Designing a nanobody against a bacterial iron-only hydrogenase system regulator

The target is a bacterial iron-only hydrogenase system regulator, or possibly one domain of it: MDSRVSVISIIIKDEEAAGTVNELLHEFRQYIVGRMGIPYRERKVSIISVVLDAPGDVTSSLSGKLGMIDGVSAKTLTAKM

The starting binder is a 120-residue nanobody: QVQLQESGGGLVQAGGSLRLSCAASGRTDSINFMAWFRQTPGKEREFVAAILFRSGTTLYADSVKGRLTISRGNAKNTVSLQMNVLKPDDTAVYYCAAATRSGGEFYSYWGQGTQVTVSS

Here is the predicted structure of the unmutated complex.
Amino acid sequence: MDSRVSVISIIIKDEEAAGTVNELLHEFRQYIVGRMGIPYRERKVSIISVVLDAPGDVTSSLSGKLGMIDGVSAKTLTAKM
Amino acid sequence: QVQLQESGGGLVQAGGSLRLSCAASGRTDSINFMAWFRQTPGKEREFVAAILFRSGTTLYADSVKGRLTISRGNAKNTVSLQMNVLKPDDTAVYYCAAATRSGGEFYSYWGQGTQVTVSS
Repeated sequence: MDSRVSVISIIIKDEEAAGTVNELLHEFRQYIVGRMGIPYRERKVSIISVVLDAPGDVTSSLSGKLGMIDGVSAKTLTAKM
Repeated sequence: QVQLQESGGGLVQAGGSLRLSCAASGRTDSINFMAWFRQTPGKEREFVAAILFRSGTTLYADSVKGRLTISRGNAKNTVSLQMNVLKPDDTAVYYCAAATRSGGEFYSYWGQGTQVTVSS
């Protein structure tokens, strides 16, 4: 499957989940083009936008794993074509 | 170290158009992509559009698709956001952002924001 460019918007509603989110993003770091967010204020991260260049199944795996974290939701937007 | 300067905001009537611009300066050769975000009072900053510098690939939030267009500007290291058929719901502070990667680390940089106000 060809790589596609996607953005995953990650909403962290429970600040205790931030460490788990960051560990998961580190696991997928080879596919990450960049990330945007409010700089981590020691205990609170609200929204992180992550841009990936990855096959669709890799993007779906990351998005699914993020959504399984209590207090975290993720929404994925993929570039057409 | 990247500095971002937005311009082009203002007051416009519903159905109107605006063009925002963002110029990046400093160590710009490491920029992977630039993006626009927006924020209304009491809400979190939300993604609007991004453009990847190497491929030209663009991404858009569903709420703006077909109305807003991100592109590379005429000047080096500049991006633009063409905003058409504006709605009152588009009223927000629009922030330019740049993502870089250096030494395996990701960095993000933000402009100070430019106000867009769409009156009914």

All structures and binding effects here are computed, and only experiments could confirm them. Numbering runs sequentially along each chain, without an antibody scheme, and every mutation is in the binder.

The nanobody sits against the target's strands, using its framework and its three binding loops, CDR1 to CDR3. Binder Phe33, Phe37, Ala97, Ala99, Ser108 and Trp110 gather around target Met36. In CDR2, Leu52, Thr57 and Leu59 meet target Val5, while binder Asn32, Arg101 and Trp110 hydrogen-bond to the target's backbone.

1. Q: Would Ala98Tyr, Arg101Leu and Phe106Tyr, all in CDR3, strengthen the binder's grip? A: No, the predicted grip is much weaker, and the variant cannot be placed reliably. Leucine cannot reproduce Arg101's hydrogen bond to the backbone of target Ile32. Tyrosine adds a hydroxyl where Phe106 lies along target Ile32 to Arg35, and bulk where Ala98 grazes target Met36. Any of these could contribute.

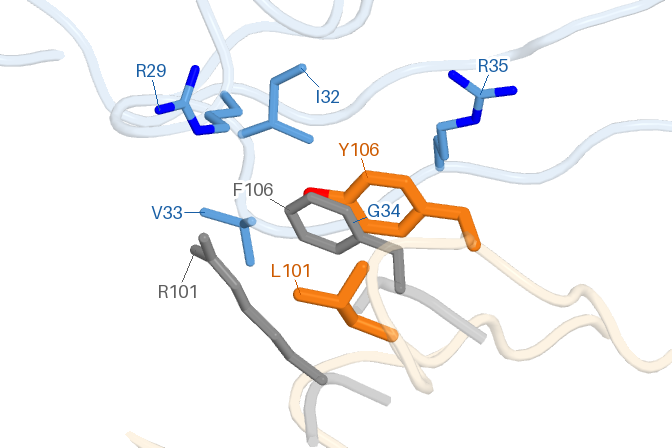
Phe106Tyr and Arg101Leu near target Arg29 and Ile32 to Arg35, with old side chains gray, new ones orange and target residues blue. Only one of the repeated predictions is pictured each time, with dashes for its possible hydrogen bonds; the description keeps to bonds found in a majority of the models.

2. Q: Would you expect Thr58Ala in CDR2, with Phe106Leu and Ser108Thr in CDR3, to destabilise the complex? A: Yes, it is predicted to be less stable, with no dependable pose. Thr58 only brushes target Ala79, and threonine adds just a methyl beside target Met36. Losing Phe106's broad ring is a plausible cost, though it is not tested alone.

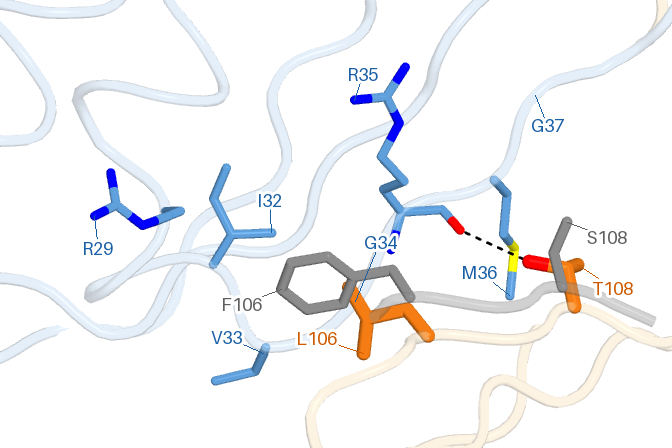
Phe106Leu and Ser108Thr beside target Ile32 to Gly37.

3. Q: Is binding preserved with Leu59His and Ser108Ile? A: No, predicted binding falls sharply, and the placement is uncertain. Histidine brings a polar ring to where Leu59 touches target Val5, Ser6 and Ala79, a mostly nonpolar patch. Isoleucine replaces a small polar side chain beside target Met36 with a bulky, greasy one.

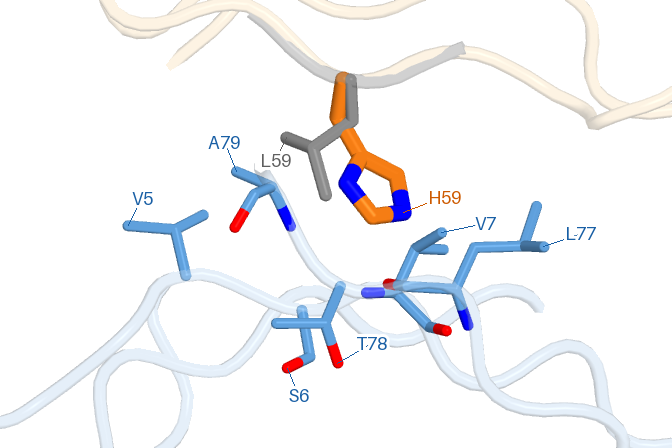
Leu59His, laid onto the earlier design's pose, near target Val5, Val7, Leu77 and Ala79.

4. Q: Is the variant with Arg101Lys and Ser108Ile an improvement over the best design so far? A: No, it is a large predicted step backward, without a trustworthy pose. Lysine keeps the charge but may not reach the backbone of target Ile32 as arginine does. Ser108Ile recurs from variant 3, so it is also suspect.

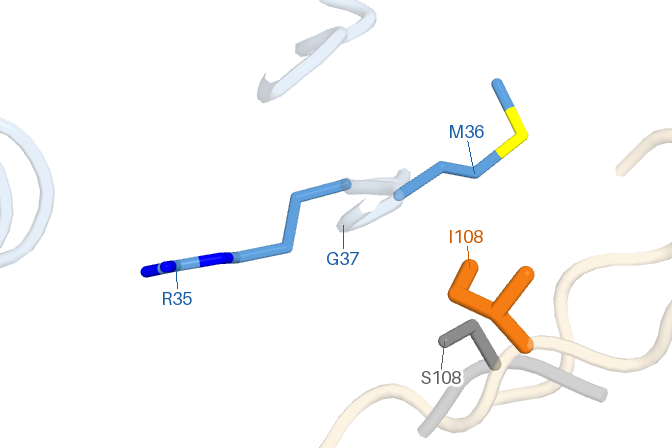
Ser108Ile beside target Arg35, Met36 and Gly37.

5. Q: What is the net effect of Asn32Tyr in CDR1 and Leu59Gln in CDR2? A: A large loss in predicted binding, with no settled arrangement. Asn32 hydrogen-bonds to the backbone of target Val33, where a long aromatic side chain may not fit. Glutamine again puts a polar group into the patch around target Val5 and Ala79.

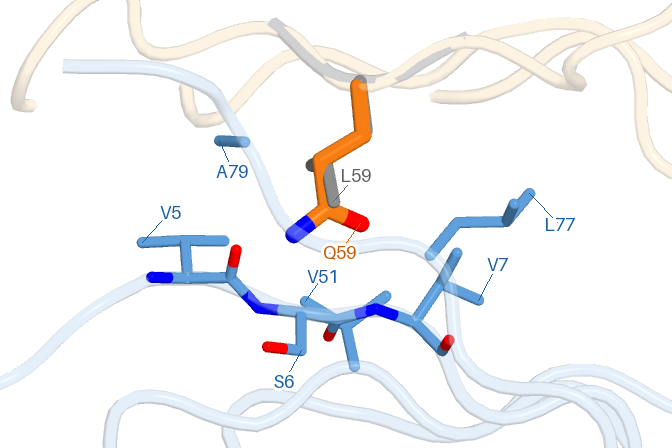
Leu59Gln, laid onto the earlier design's pose, near target Val5, Val7, Leu77 and Ala79.

6. Q: Would Leu59Ser and Ala97Phe tighten the grip? A: No, the modelled grip weakens greatly, and no reliable pose emerges. Serine offers little to cover the nonpolar patch under Leu59. Ala97, in CDR3, already touches target Met36, so a phenyl ring there may crowd it.

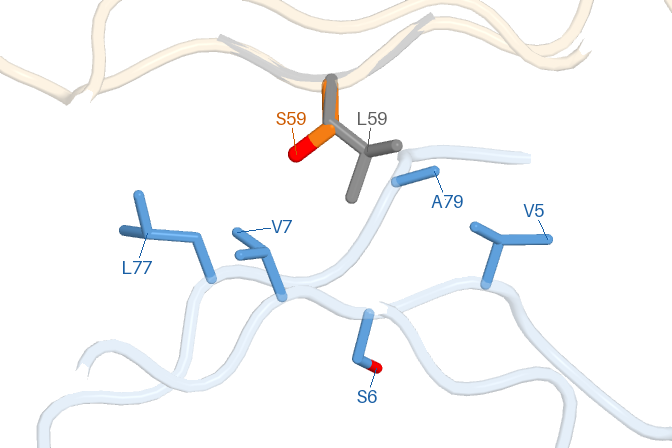
Leu59Ser, laid onto the earlier design's pose, near target Val5, Leu77 and Ala79.

7. Q: Would you expect Ala98Tyr and Arg101Leu to destabilise the complex? A: Yes, it is predicted to be far less stable, and its geometry is unresolved. This is variant 1 with Phe106 retained, so that setback does not require Phe106Tyr. The lost hydrogen bond to target Ile32 and the extra bulk at binder position 98 both remain candidates.

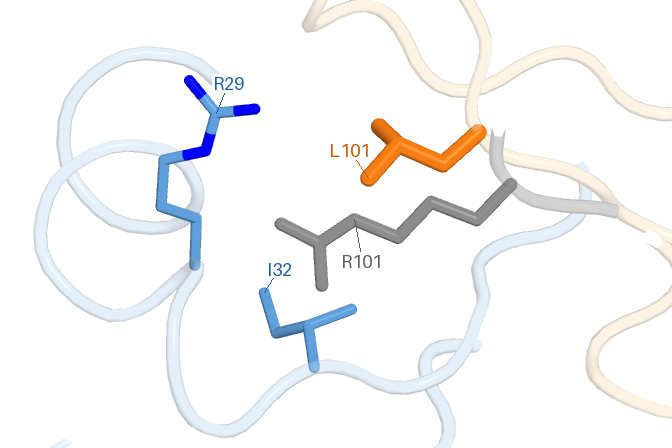
Arg101Leu near target Arg29 and Ile32.

8. Q: Is binding preserved with Phe33Leu in CDR1, Thr57Ile and Ser108Thr? A: Yes, predicted binding is essentially preserved, though the starting design remains the best so far. Binder Leu33 keeps target Val33, Met36 and Val51 but loses Gly34. Ile57 holds target Val5 and reaches Met81. Thr108 adds hydrogen bonds to the backbone of target Arg35 and Gly37, and Leu59 picks up target Val51. These extra contacts bring no clear net gain.

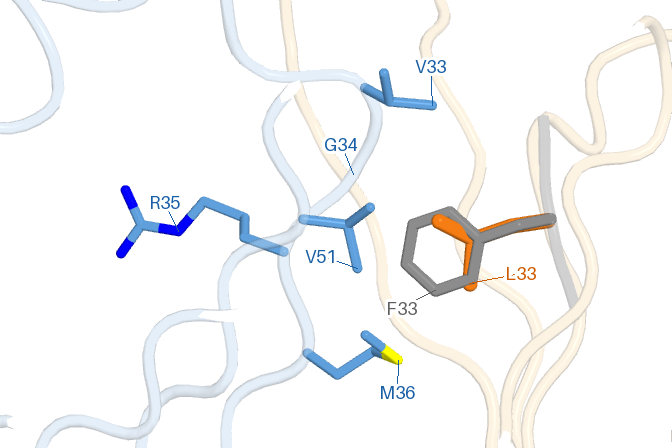
Phe33Leu near target Val33, Gly34, Met36 and Val51.

9. Q: Do Leu59Lys, Ala98Ser and Arg101Asp improve on the best design so far? A: No, they are predicted to be far worse, leaving the pose in doubt. Lysine brings a charge to the nonpolar patch by target Val5. Aspartate reverses Arg101's charge and cannot donate its hydrogen bond to target Ile32. Ser98, a small change near target Met36, cannot be judged separately.

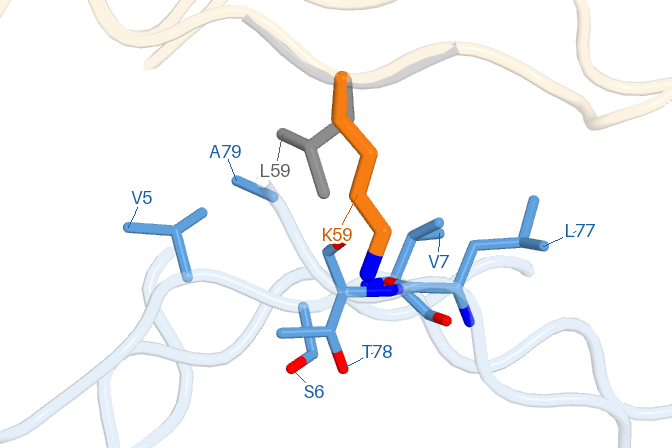
Leu59Lys, laid onto the earlier design's pose, near target Val5, Val7, Leu77 and Ala79.

10. Q: What is the net effect of Phe33Ser, Thr58Tyr and Ala99Pro? A: A heavy loss in computed binding, with no convincing placement. Serine removes the hydrophobic side chain facing target Val33, Met36 and Val51. Proline may distort CDR3 where Ala99 meets target Met36, and Tyr58 adds bulk at the interface's margin.

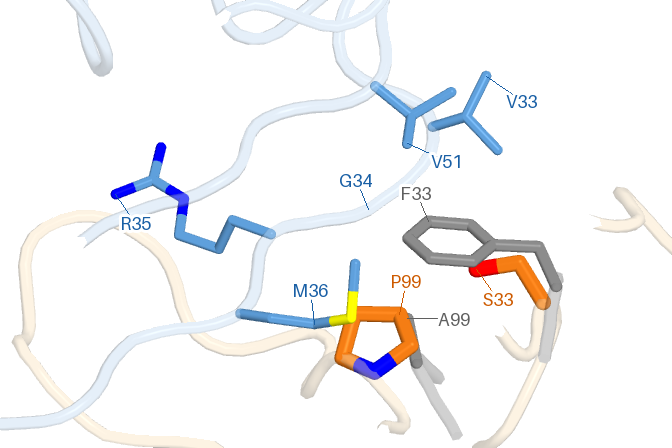
Phe33Ser and Ala99Pro near target Val33, Met36 and Val51.

11. Q: Would Leu52Glu and Arg101Ser strengthen the grip? A: No, the predicted grip is far weaker, and the binder's position is unclear. Glutamate puts a charge where Leu52 rests against target Val5, which is probably costly to bury. Serine is likely too short to replace Arg101's bond to target Ile32.

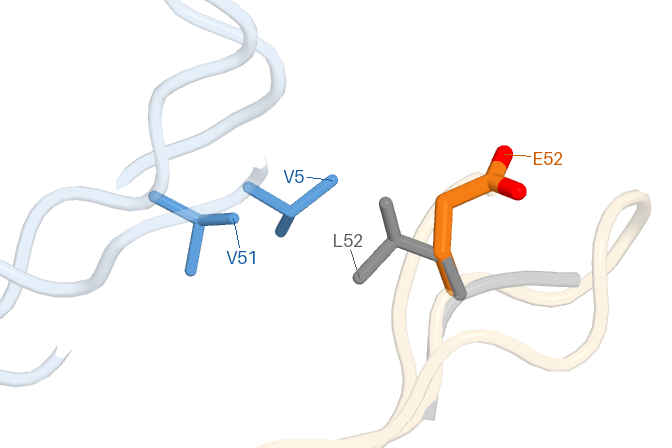
Leu52Glu, laid onto the earlier design's pose, near target Val5 and Val51.

12. Q: Would you expect Phe33Val, with Tyr107Ser and Ser108Asn in CDR3, to destabilise the complex? A: No, it is predicted to be stabilised, and this becomes the best design so far. Binder Val33 keeps target Val33 and Val51 while releasing Gly34 and Met36. Asn108 stays against target Met36 and adds a hydrogen bond to the backbone of Gly37. Ser107 grazes target Arg35, whereas Tyr107 had no steady contact. Binder Ala99 gains target Gly34, and Arg101 bonds to the backbone of target Arg29. The smaller valine may let CDR3 settle closer, but the mutations share the credit.

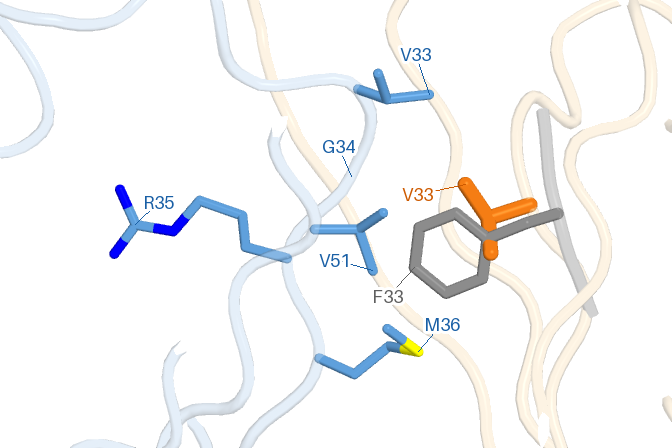
Phe33Val near target Val33, Gly34, Met36 and Val51.

13. Q: Is binding preserved when Asn32Ser and Gly104Tyr are added? A: It is predicted to be preserved and improved, so both are carried forward. Ser32 keeps the hydrogen bond to the backbone of target Val33. In CDR3, Gly104 had no steady contact, but Tyr104 lies against Arg29 and Gln30 on a target helix, plausibly supplying the gain. Binder Leu52 also reaches target Val51. In exchange, binder Leu59 loses target Val7, Phe106 loses target Gly34, and Arg101 loses its bond to target Arg29.

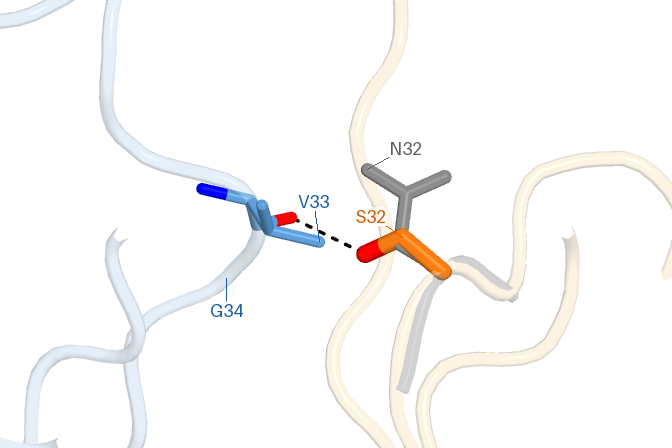
Asn32Ser beside target Val33 and Gly34.

14. Q: Is the variant with Thr57Ile and Leu59Val an improvement over the best design so far? A: Yes, it is a predicted improvement and takes over as the best so far. Ile57 meets target Val5 with a wholly nonpolar side chain. Val59 trades target Val5 and Ser6 for Val7 and Leu77, keeping Ala79. Unlike the earlier replacements for Leu59, valine is hydrophobic, which seems to suit this patch. Framework Asp62 gains a salt bridge with target Lys75, and binder Phe106 regains target Gly34.

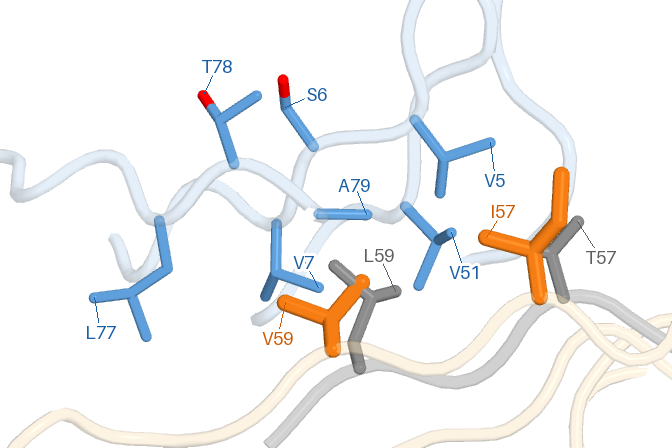
Leu59Val and Thr57Ile near target Val5, Val7, Leu77 and Ala79.

15. Q: What is the net effect of Val33Phe and Asn108Asp? A: A large loss in predicted binding. Binder Phe33 touches target Gly34, Met36 and Val51 but gives up target Val33. Asp108 keeps asparagine's contacts with target Met36 and Gly37. Binder Ala99 gains target Met36, while the salt bridge to target Lys75 disappears. The contacts alone hardly explain so large a drop; a buried charge or crowding by the ring might.

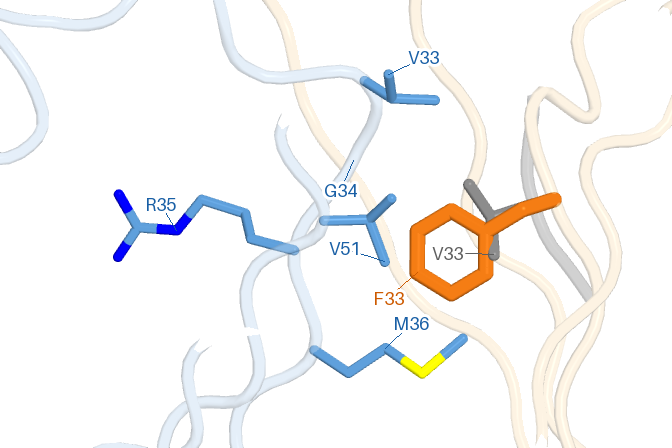
Val33Phe near target Val33, Gly34, Met36 and Val51.

16. Q: Would Ile57Met and Tyr104Phe strengthen the grip? A: No, predicted binding stays roughly level, and neither is kept. Met57 still meets target Val5, and Phe104 still covers target Arg29 and Gln30, suggesting that the hydroxyl is dispensable. Framework Arg45 and Trp110 gain target Pro39, while the salt bridge to target Lys75 is lost.

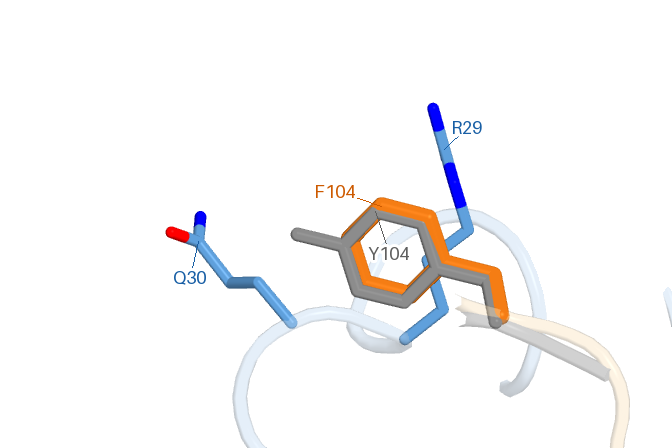
Tyr104Phe beside target Arg29 and Gln30.

17. Q: Would you expect Tyr104Leu and Asn108Tyr to destabilise the complex? A: Yes, it is predicted to be less stable. Leu104 holds target Arg29 but not Gln30. Tyr108 lies along target Arg35 to Gly37 without asparagine's backbone hydrogen bond. The salt bridge to target Lys75 goes too, but variant 16 tolerates that, so the local losses seem likelier causes.

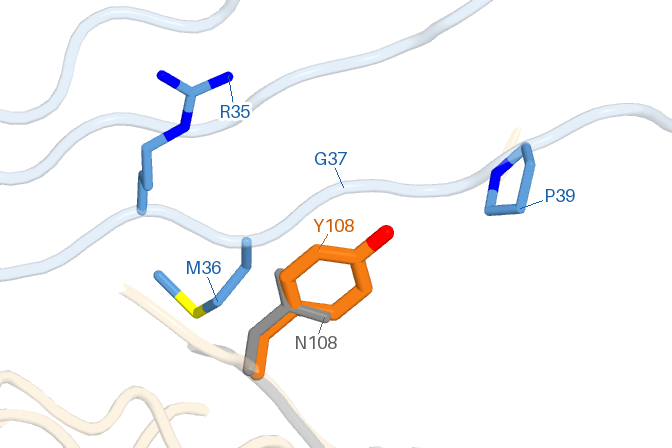
Asn108Tyr near target Arg35, Met36, Gly37 and Pro39.

18. Q: Is binding preserved with Leu52Ser and Asn108Arg? A: No, computed binding drops steeply, and the pose is unreliable. Serine cannot fill Leu52's place among target Val5, Val33 and Val51. Arginine is long and positive, probably an awkward replacement for Asn108 so near target Arg35.

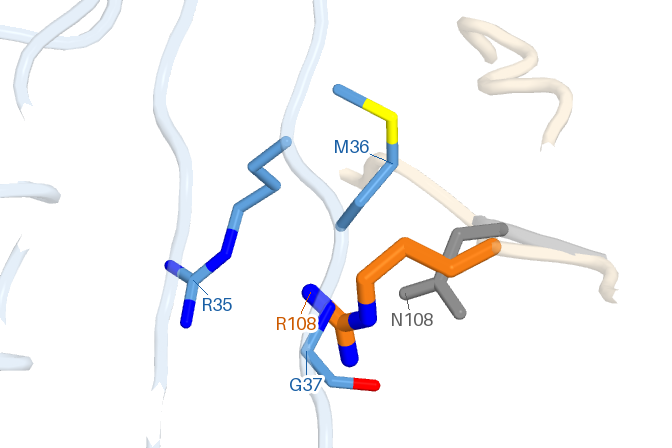
Asn108Arg, laid onto the earlier design's pose, near target Arg35, Met36 and Gly37.

19. Q: Do Leu52Val and Val59Ser improve on the best design so far? A: No, they are a major predicted step backward, with no secure placement. Val52 stays hydrophobic but may be too short to span the target's three valines. Ser59 replaces the nonpolar contact with target Val7, Leu77 and Ala79 with a small polar group, echoing variant 6.

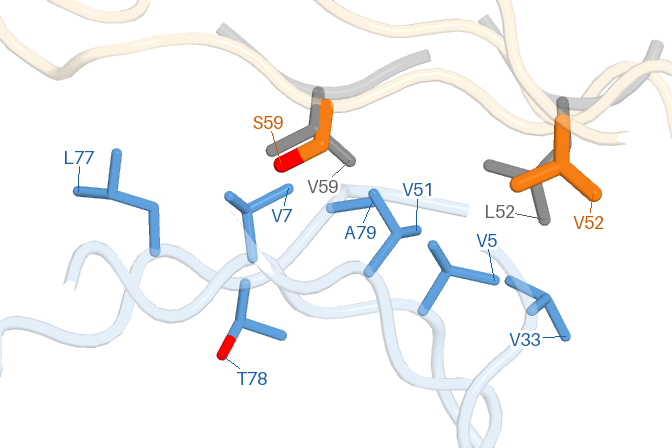
Val59Ser and Leu52Val near target Val5, Val7, Val33, Val51, Leu77 and Ala79.

The best design overall is variant 14, carrying Asn32Ser, Phe33Val, Thr57Ile, Leu59Val, Gly104Tyr, Tyr107Ser and Ser108Asn. It is predicted to bind far better than the start, although its modelled interface is only moderately certain.

Its sequence is: QVQLQESGGGLVQAGGSLRLSCAASGRTDSISVMAWFRQTPGKEREFVAAILFRSGITVYADSVKGRLTISRGNAKNTVSLQMNVLKPDDTAVYYCAAATRSGYEFSNYWGQGTQVTVSS

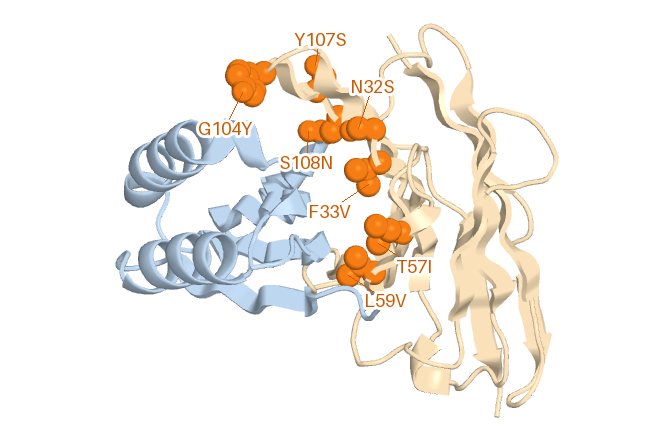
The whole final complex, with the target pale blue, the binder pale orange and side chains that differ from the start as orange spheres.

What does this target want from a binder? Since mutations are always tested in groups, preferences at single positions are inferences. The predictions favor hydrophobic cover for the target's strands: leucine at binder position 52, isoleucine or methionine at 57, and valine at 33 and 59. Framework Phe37 and Phe47 extend that cover, and Ala97 and Ala99 fit beside target Met36 and Gly34.

They also favor hydrogen bonds to the target's backbone, from binder Ser32 to target Val33, Arg101 to target Ile32, and Asn108 and Trp110 to target Gly37. Aromatic rings suit binder position 104, against target Arg29 and Gln30, and position 106, along target Ile32 to Arg35. Binder Asp62 pairs with target Lys75, though that bridge appears dispensable.

The predictions argue against polar or charged side chains at binder positions 52 and 59, shortening Leu52, replacing Arg101, and bulky or charged residues at 108.